# Side-chain swaps in a minibinder against a diamine N-acetyltransferase

An isoleucine on a helix of the diamine N-acetyltransferase from Eubacteriales offered a binder a small hydrophobic foothold in a site otherwise rich in charged and polar side chains. An 84-residue minibinder was modelled against this site, meeting it with strands and loops.

Target sequence: MITEGDINIRTIEERDLKVIYEFNSQKTRGNYQEFQFESFRKLQLEYEKDGFCSSEFQILNVEKKEDQTIGLLYLSFYRQGIVRIGLVLSSDNCNKGNGTVVLNLIVKYIFENYPIVRIEADTDVENIIAQKVLQKAGFLREGTLRKYRYHHGTYHDSYIYSIIK

Starting binder sequence: MTQEEQEEAAEAFLEKLEEAGEVKDVKEQKDNDGDVLAYRFIHNGKVYHLLLMDDGSLRLSNRDGMVKATPENLEEKLEKLAAQ

Predicted starting complex, target first:
Amino acid sequence: MITEGDINIRTIEERDLKVIYEFNSQKTRGNYQEFQFESFRKLQLEYEKDGFCSSEFQILNVEKKEDQTIGLLYLSFYRQGIVRIGLVLSSDNCNKGNGTVVLNLIVKYIFENYPIVRIEADTDVENIIAQKVLQKAGFLREGTLRKYRYHHGTYHDSYIYSIIK
Amino acid sequence: MTQEEQEEAAEAFLEKLEEAGEVKDVKEQKDNDGDVLAYRFIHNGKVYHLLLMDDGSLRLSNRDGMVKATPENLEEKLEKLAAQ
């Protein structure tokens, strides 16, 4: 578990699976991500494989106070020296400084504990809140990924951001 | 600048350019509390965002880049970014 103020980041435990399942909603996915049905049983089976904590991929619980899940972090170790991250916060916890705190905390954790020199994130060109959060956490915009993410019936452009050790 | 000052500066800039035919399709993008985060607009066929930054500054952004701006140099910065 890593902590900054009242924000904790930790591995997924079996008790979190119900909360993760409920977190997969159209409201939580918002205007910039695809929402797809996912069965609770499939979630359980995937968790049994590696607890969402493998050398290639991690899902981490973002909580405020003990066991109050406010979001999820996704870490993809897809290339030596590089991690791609994703952050989803509940609508009640967006644009209240939580995203920046979470990003600062996870960036520090990654750079201190892994042989990583580059952390990447992308967000929709229309997602102003996410762009501001990345900028405030010290990420720099490197370019535009054209038609990068499919959601709401069409492909959307993303801005690609990075932070370098 | 305060949020109110940022909004006033952004709106004055966009109204002037809209009257001149330089800008169209101006749209506010707001947070859940109703505060303006950015103004989205079209200039010379490209989408731009005029960002109201939390530190009181302004930025202009399009698919090719992003530049810091002030109320006094917004037009200069728009043309500089558009020339990219």

All structures and binding outcomes described here were computed, and none was measured.

In the starting model, the binder's Leu37, Ala38, His49 and Leu51 gathered around that isoleucine, Ile128. Beside it, the target's Glu126 made polar contacts with binder Gln29, Arg40 and His49, while other binder residues reached the target's Lys132, Lys136 and Arg141. Each mutant was made by swapping residues in the best binder so far, the running best, and was compared with it.

## Gln29Ile and Arg63Tyr

Gln29, on the binder's first strand, hydrogen-bonded to the side chain and backbone of target Glu126. Arg63, in a loop, had a backbone hydrogen bond with target Thr144. Relative to the running best, swapping them for isoleucine and tyrosine was predicted to be detrimental to binding. The mutant could not be placed reliably on the target. Isoleucine's side chain cannot form glutamine's hydrogen bonds, but either swap could have been responsible.

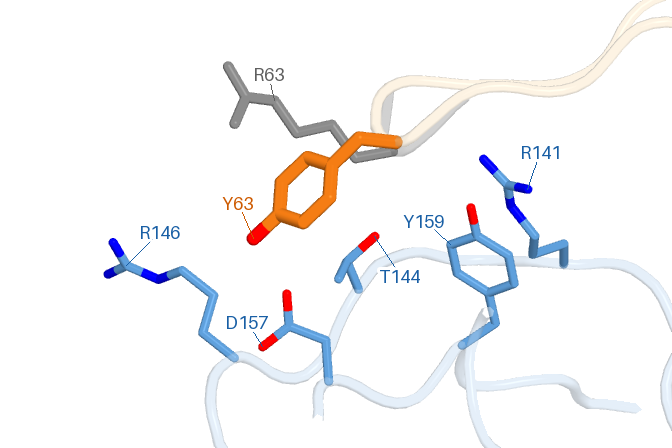
Arg63Tyr near target Arg141, Thr144 and Tyr159, with the old side chain in gray, the new one in orange and target residues in blue. Dashes in these pictures mark polar contacts in a single prediction; the text follows the consensus of the predictions, so the two can differ.

## Arg40Ser and Asp54Ala

Arg40, on the binder's second strand, lay against target Glu126 and formed a salt bridge with it, while the loop residue Asp54 paired with target Lys136. With serine and alanine in their places, binding was expected to be far poorer. No dependable arrangement of the complex emerged. Both swaps removed a charge that complemented the target, a plausible cause, although their shares could not be separated.

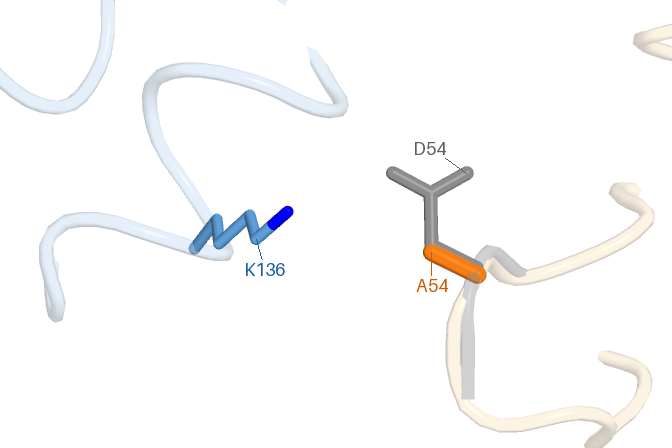
Asp54Ala and target Lys136, with the mutant overlaid on the earlier design's pose.

## Gln29Val and Arg63Gln

Valine replaced the glutamine bonded to target Glu126, and glutamine replaced the arginine beside target Thr144. Predicted binding was flat against the running best. Val29 rested on target Ile128, and Gln63 kept the backbone bond to Thr144. Binder His49 gained packing against Glu126, while Leu37 lost its packing on target Lys132 and Arg59 its bond to target Gln135. The new packing may have offset the losses.

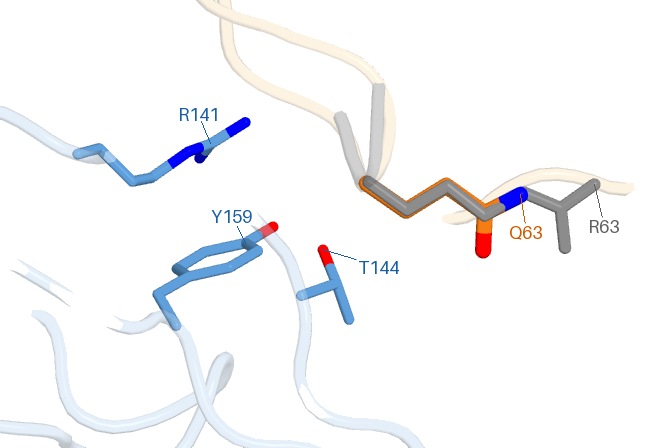
Arg63Gln beside target Arg141, Thr144 and Tyr159.

## Asp54His

This swap changed only the binder aspartate paired with target Lys136. It was predicted to be strongly detrimental to binding, and the model gave no trustworthy placement. Histidine is bulkier than aspartate and usually uncharged, so it probably made a poor partner for lysine. Together with the earlier alanine-containing mutant, this suggested that position 54 needed its negative charge.

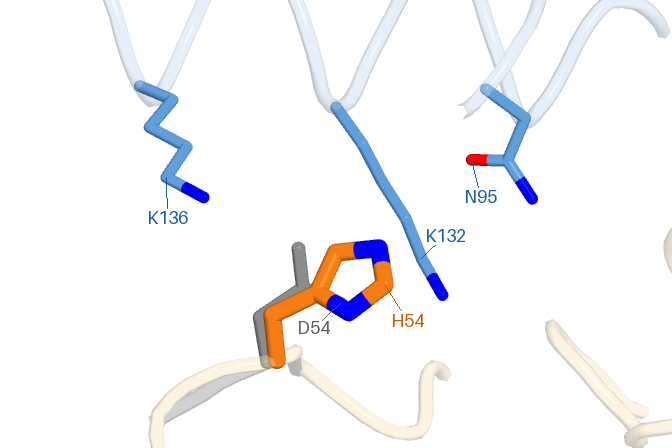
Asp54His overlaid on the earlier design's pose, near target Asn95, Lys132 and Lys136.

## Leu37Met and Arg40Val

Leu37, on the binder's second strand, nestled against target Ile128, Ile129 and Lys132, and Arg40 paired with target Glu126. With methionine at 37 and valine at 40, binding was expected to be much poorer. The new contacts could not be established. Removing Arg40 had again accompanied a large loss, but again alongside another swap, and the longer, more flexible methionine might also have fitted badly.

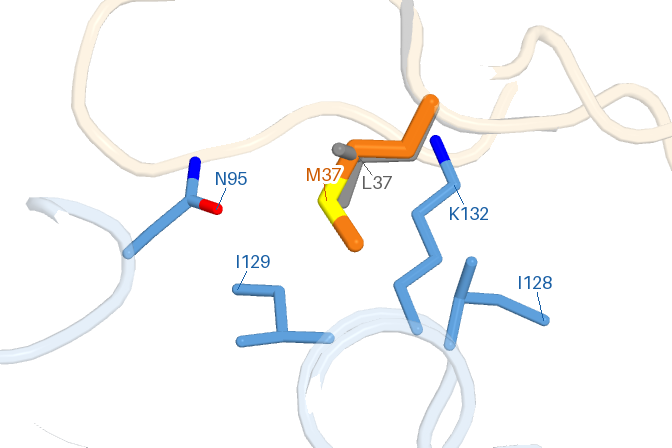
Leu37Met superimposed on the earlier design's pose, among target Ile128, Ile129 and Lys132.

## Gln29Ile and Arg63Gln

The binder residues bonded to target Glu126 and Thr144 became isoleucine and glutamine, respectively. Computed binding went down against the running best. Ile29 touched target Ile128 and Gln63 retained the backbone bond, but binder Leu51 lost its packing on Ile128, as did Leu37 on target Lys132. This mutant differed from the neutral Val29 mutant only at position 29, so isoleucine's extra carbon may have disturbed the neighboring packing in this setting.

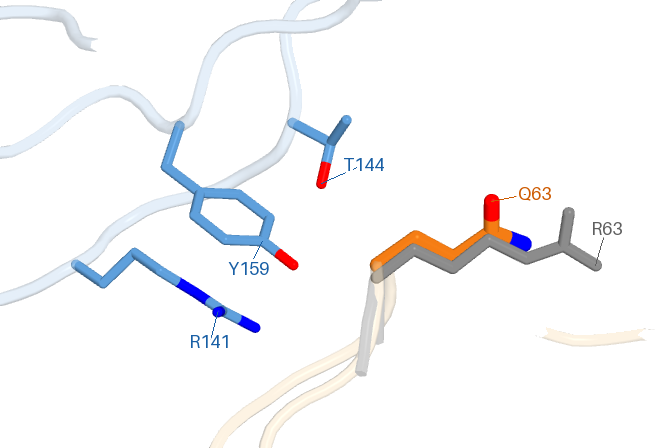
Arg63Gln with target Arg141, Thr144 and Tyr159.

## Leu37Phe

Phenylalanine replaced the binder leucine lying against target Ile128, Ile129 and Lys132. Relative to the running best, the swap was predicted to be highly detrimental to binding. No reliable complex was obtained. Since both side chains are hydrophobic, shape was the likelier problem: a broad, rigid ring may not have fitted the space that leucine occupied.

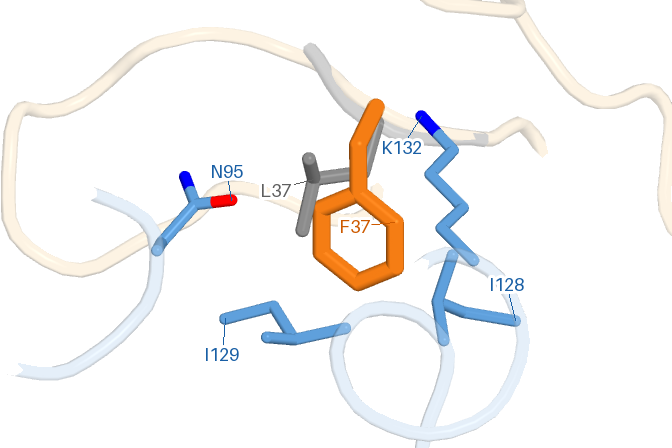
Leu37Phe laid over the earlier design's pose, beside target Ile128, Ile129 and Lys132.

## Gln29Ile and Leu37Ile

Isoleucines replaced both Gln29, a partner of target Glu126, and Leu37, on the target's hydrophobic patch. With these swaps, binding was expected to be comparable. Both new residues touched target Ile128, and Ile37 kept Ile129 but let go of Lys132. Binder Leu51 lost contact with Ile128, while binder Asp33 and Asp54 gained salt bridges to target Lys96 and Lys132, respectively. Those gains may explain why Ile29 was tolerated here, and its effect seemed to depend on its neighbors.

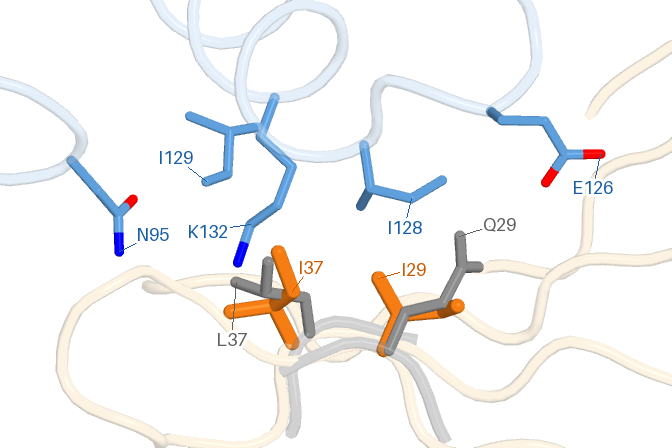
Leu37Ile and Gln29Ile near target Glu126, Ile128, Ile129 and Lys132.

## Glu7Lys and Glu19Leu

These swaps altered glutamates on the binder's first helix, neither in lasting contact with the target. Predicted binding stayed level with the running best. The new residues made no lasting contact either, which probably explained the result. Binder Gln29 lost its bond to the backbone of target Glu126 without evident cost.

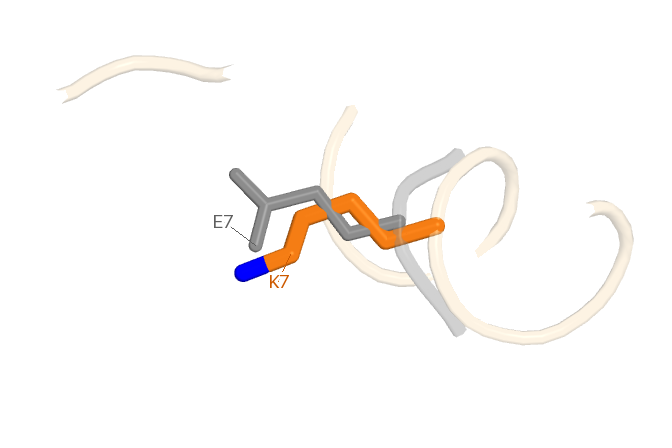
Glu7Lys, with no target residue near enough to be drawn.

## Ser61Asp

Ser61, on the binder's fourth strand, hydrogen-bonded to target Arg141. Swapping it for aspartate was predicted to be beneficial for binding. Asp61 formed a salt bridge with the arginine, and binder Met66 shifted its packing from target Gln135 to Arg141, although Leu51 came away from target Ile128. Giving the positive arginine a negative partner probably outweighed that loss. This mutant replaced the starting design as the running best.

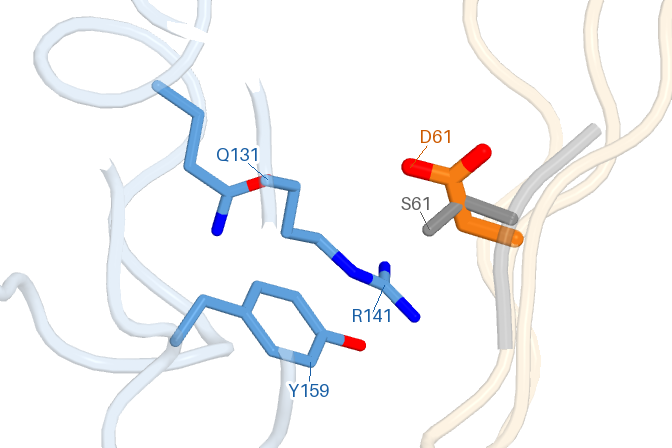
Ser61Asp beside target Gln131, Arg141 and Tyr159.

## Leu52Ile

Leu52, on the binder's third strand, had a backbone hydrogen bond with target Lys132. With isoleucine there, binding was expected to be about the same. The bond persisted, as was reasonable for a contact that did not need leucine's side chain. The swap was not carried forward.

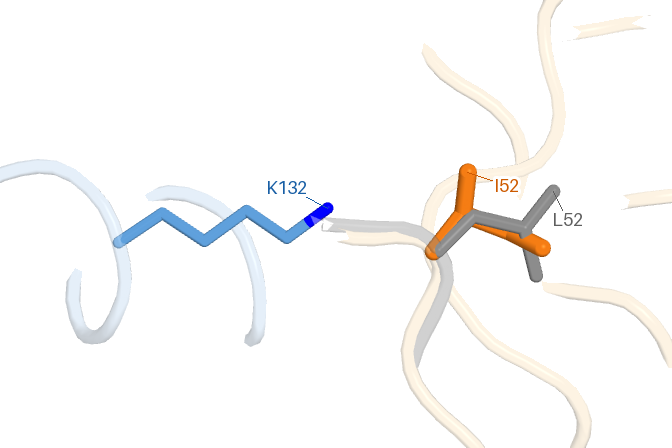
Leu52Ile next to target Lys132.

## Leu51Ile and Arg63Ala

In the running best, Leu51 on the third strand no longer touched the target consistently, and Arg63 still had its backbone bond to target Thr144. With isoleucine and alanine at these positions, computed binding went up. Ile51 restored contact with target Ile128, and Ala63 settled against Thr144 while keeping the bond. Binder Asn62 lost a backbone bond to target Tyr159. Better packing at either position could have supplied the gain, and both swaps joined Asp61 in the running best.

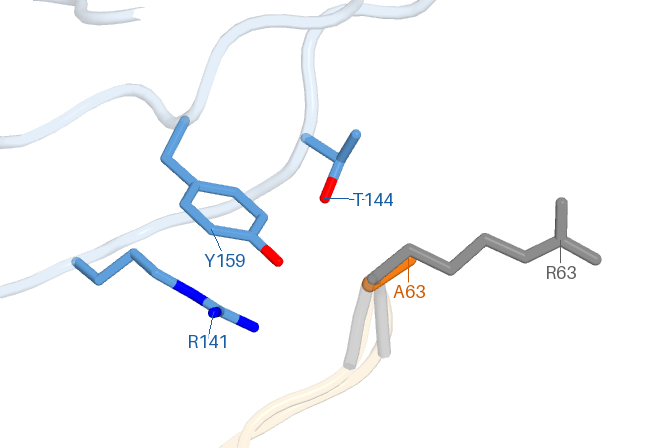
Arg63Ala near target Arg141, Thr144 and Tyr159.

## His49Tyr

His49, on the binder's third strand, both hydrogen-bonded to target Glu126 and leaned on target Ile128. Tyrosine there was predicted to be very detrimental to binding. Tyr49 bonded to Glu126 and packed against it, but no longer rested on Ile128, and binder Gln29 lost its hydrogen bonds to Glu126. The larger ring apparently preserved its own polar contact at the expense of the surrounding arrangement.

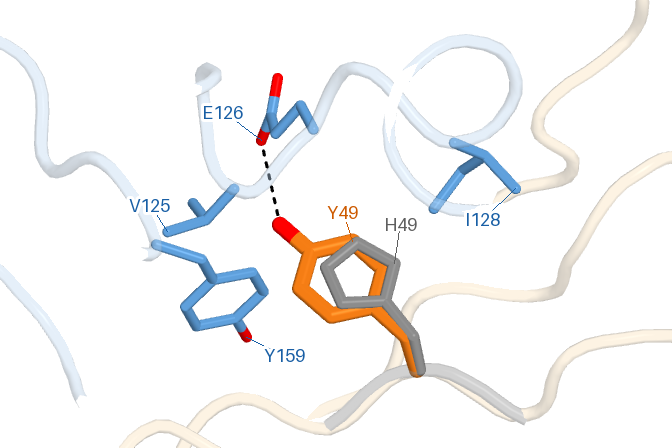
His49Tyr among target Val125, Glu126, Ile128 and Tyr159.

## Leu37Asp and Arg40Tyr

Binder Leu37 covered target Ile128 and Ile129, and Arg40 held its salt bridge to target Glu126. With aspartate and tyrosine in their places, binding was expected to be far poorer. The mutant's position on the target remained uncertain. A charge beside hydrophobic side chains and the loss of an ion pair were both plausible penalties, and this mutant could not distinguish them.

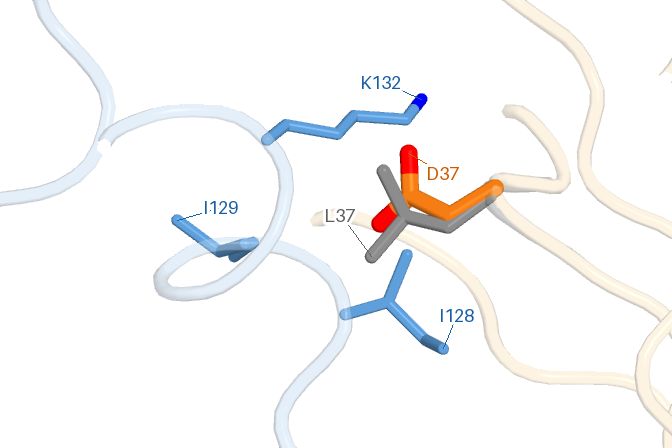
Leu37Asp overlaid on the earlier design's pose, with target Ile128, Ile129 and Lys132.

## Met53Asp and Met66Pro

Met53, on the binder's third strand, only grazed target Gln135, while the loop residue Met66 lay against target Arg141. With aspartate at 53 and proline at 66, predicted binding rose against the running best. Asp53 merely brushed target Lys132, and Pro66 had only slight contact with Arg141. Binder His49 gained packing on target Glu126, and Asn62 regained its backbone bond to target Tyr159. Meanwhile, Gln29 lost its bond to the Glu126 side chain, Leu37 its packing on Ile128, and Asp54 a salt bridge to Lys132.

These contacts did not clearly explain the gain. Proline may have stiffened the loop, or aspartate may have suited the nearby target lysines. Both swaps were carried forward.

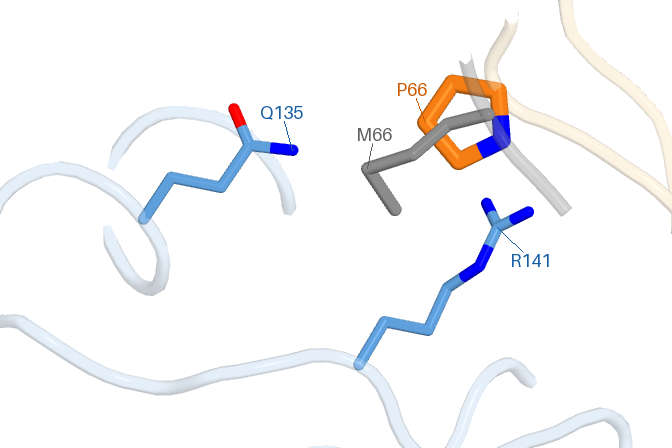
Met66Pro beside target Gln135 and Arg141.

## Asp61Arg

This swap reversed the charge of the binder residue paired with target Arg141. Relative to the running best, it was predicted to be severely detrimental to binding, and no credible placement emerged. Repulsion between the arginines, perhaps compounded by bulk, fitted the whole series at this position: negative aspartate fared better than neutral serine, and positive arginine far worse than aspartate.

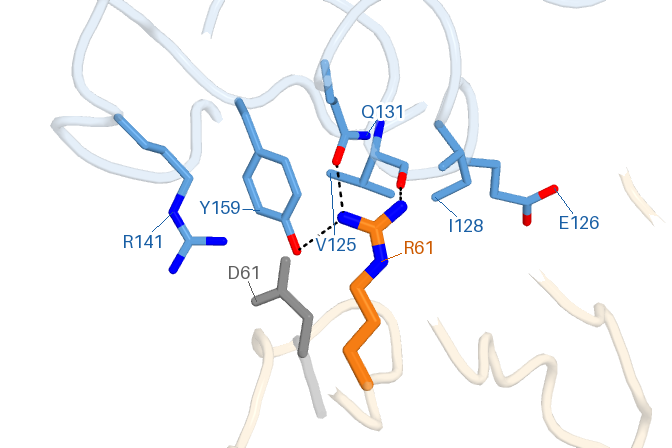
Asp61Arg near target Glu126, Gln131, Arg141 and Tyr159.

## The resulting binder and what the target favored

The best design overall carried Leu51Ile, Met53Asp, Ser61Asp, Arg63Ala and Met66Pro. It was predicted to bind far better than the starting design, and its interface was modelled with confidence.

Final binder sequence: MTQEEQEEAAEAFLEKLEEAGEVKDVKEQKDNDGDVLAYRFIHNGKVYHLILDDDGSLRLDNADGPVKATPENLEEKLEKLAAQ

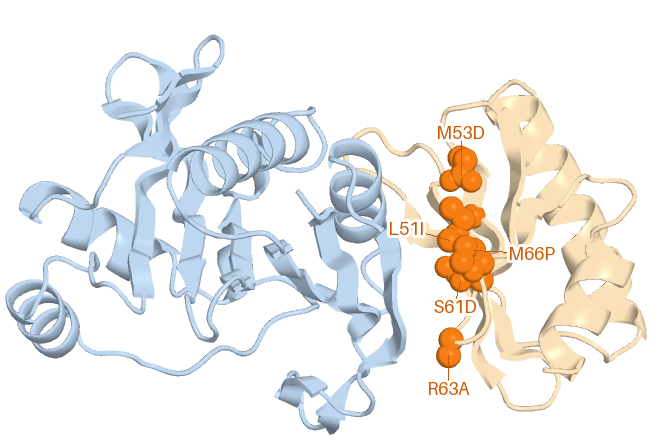
The whole final complex, with the target in pale blue, the binder in pale orange and side chains that differ from the start as orange spheres.

The predictions favored complementary charges around a closely fitted hydrophobic patch. The clearest preferences were for aspartate at binder position 61, facing target Arg141, and at 54, facing target Lys136. Arginine at 40, opposite target Glu126, also appeared valuable, although it was never swapped alone. Over target Ile128 and Ile129, the favored binder placed aliphatic side chains at 37, 38 and 51, with histidine at 49 linking that patch to Glu126.

Backbone hydrogen bonds at binder positions 52, 62 and 65 and polar contacts from Gln29 and Arg59 completed the interface. Ile51 with Ala63, and Asp53 with Pro66, were supported only as pairs. The predictions argued against larger aromatic rings at 37 or 49, against removing the charge at 54 or probably 40, and against placing a positive side chain at 61, opposite the target's arginine.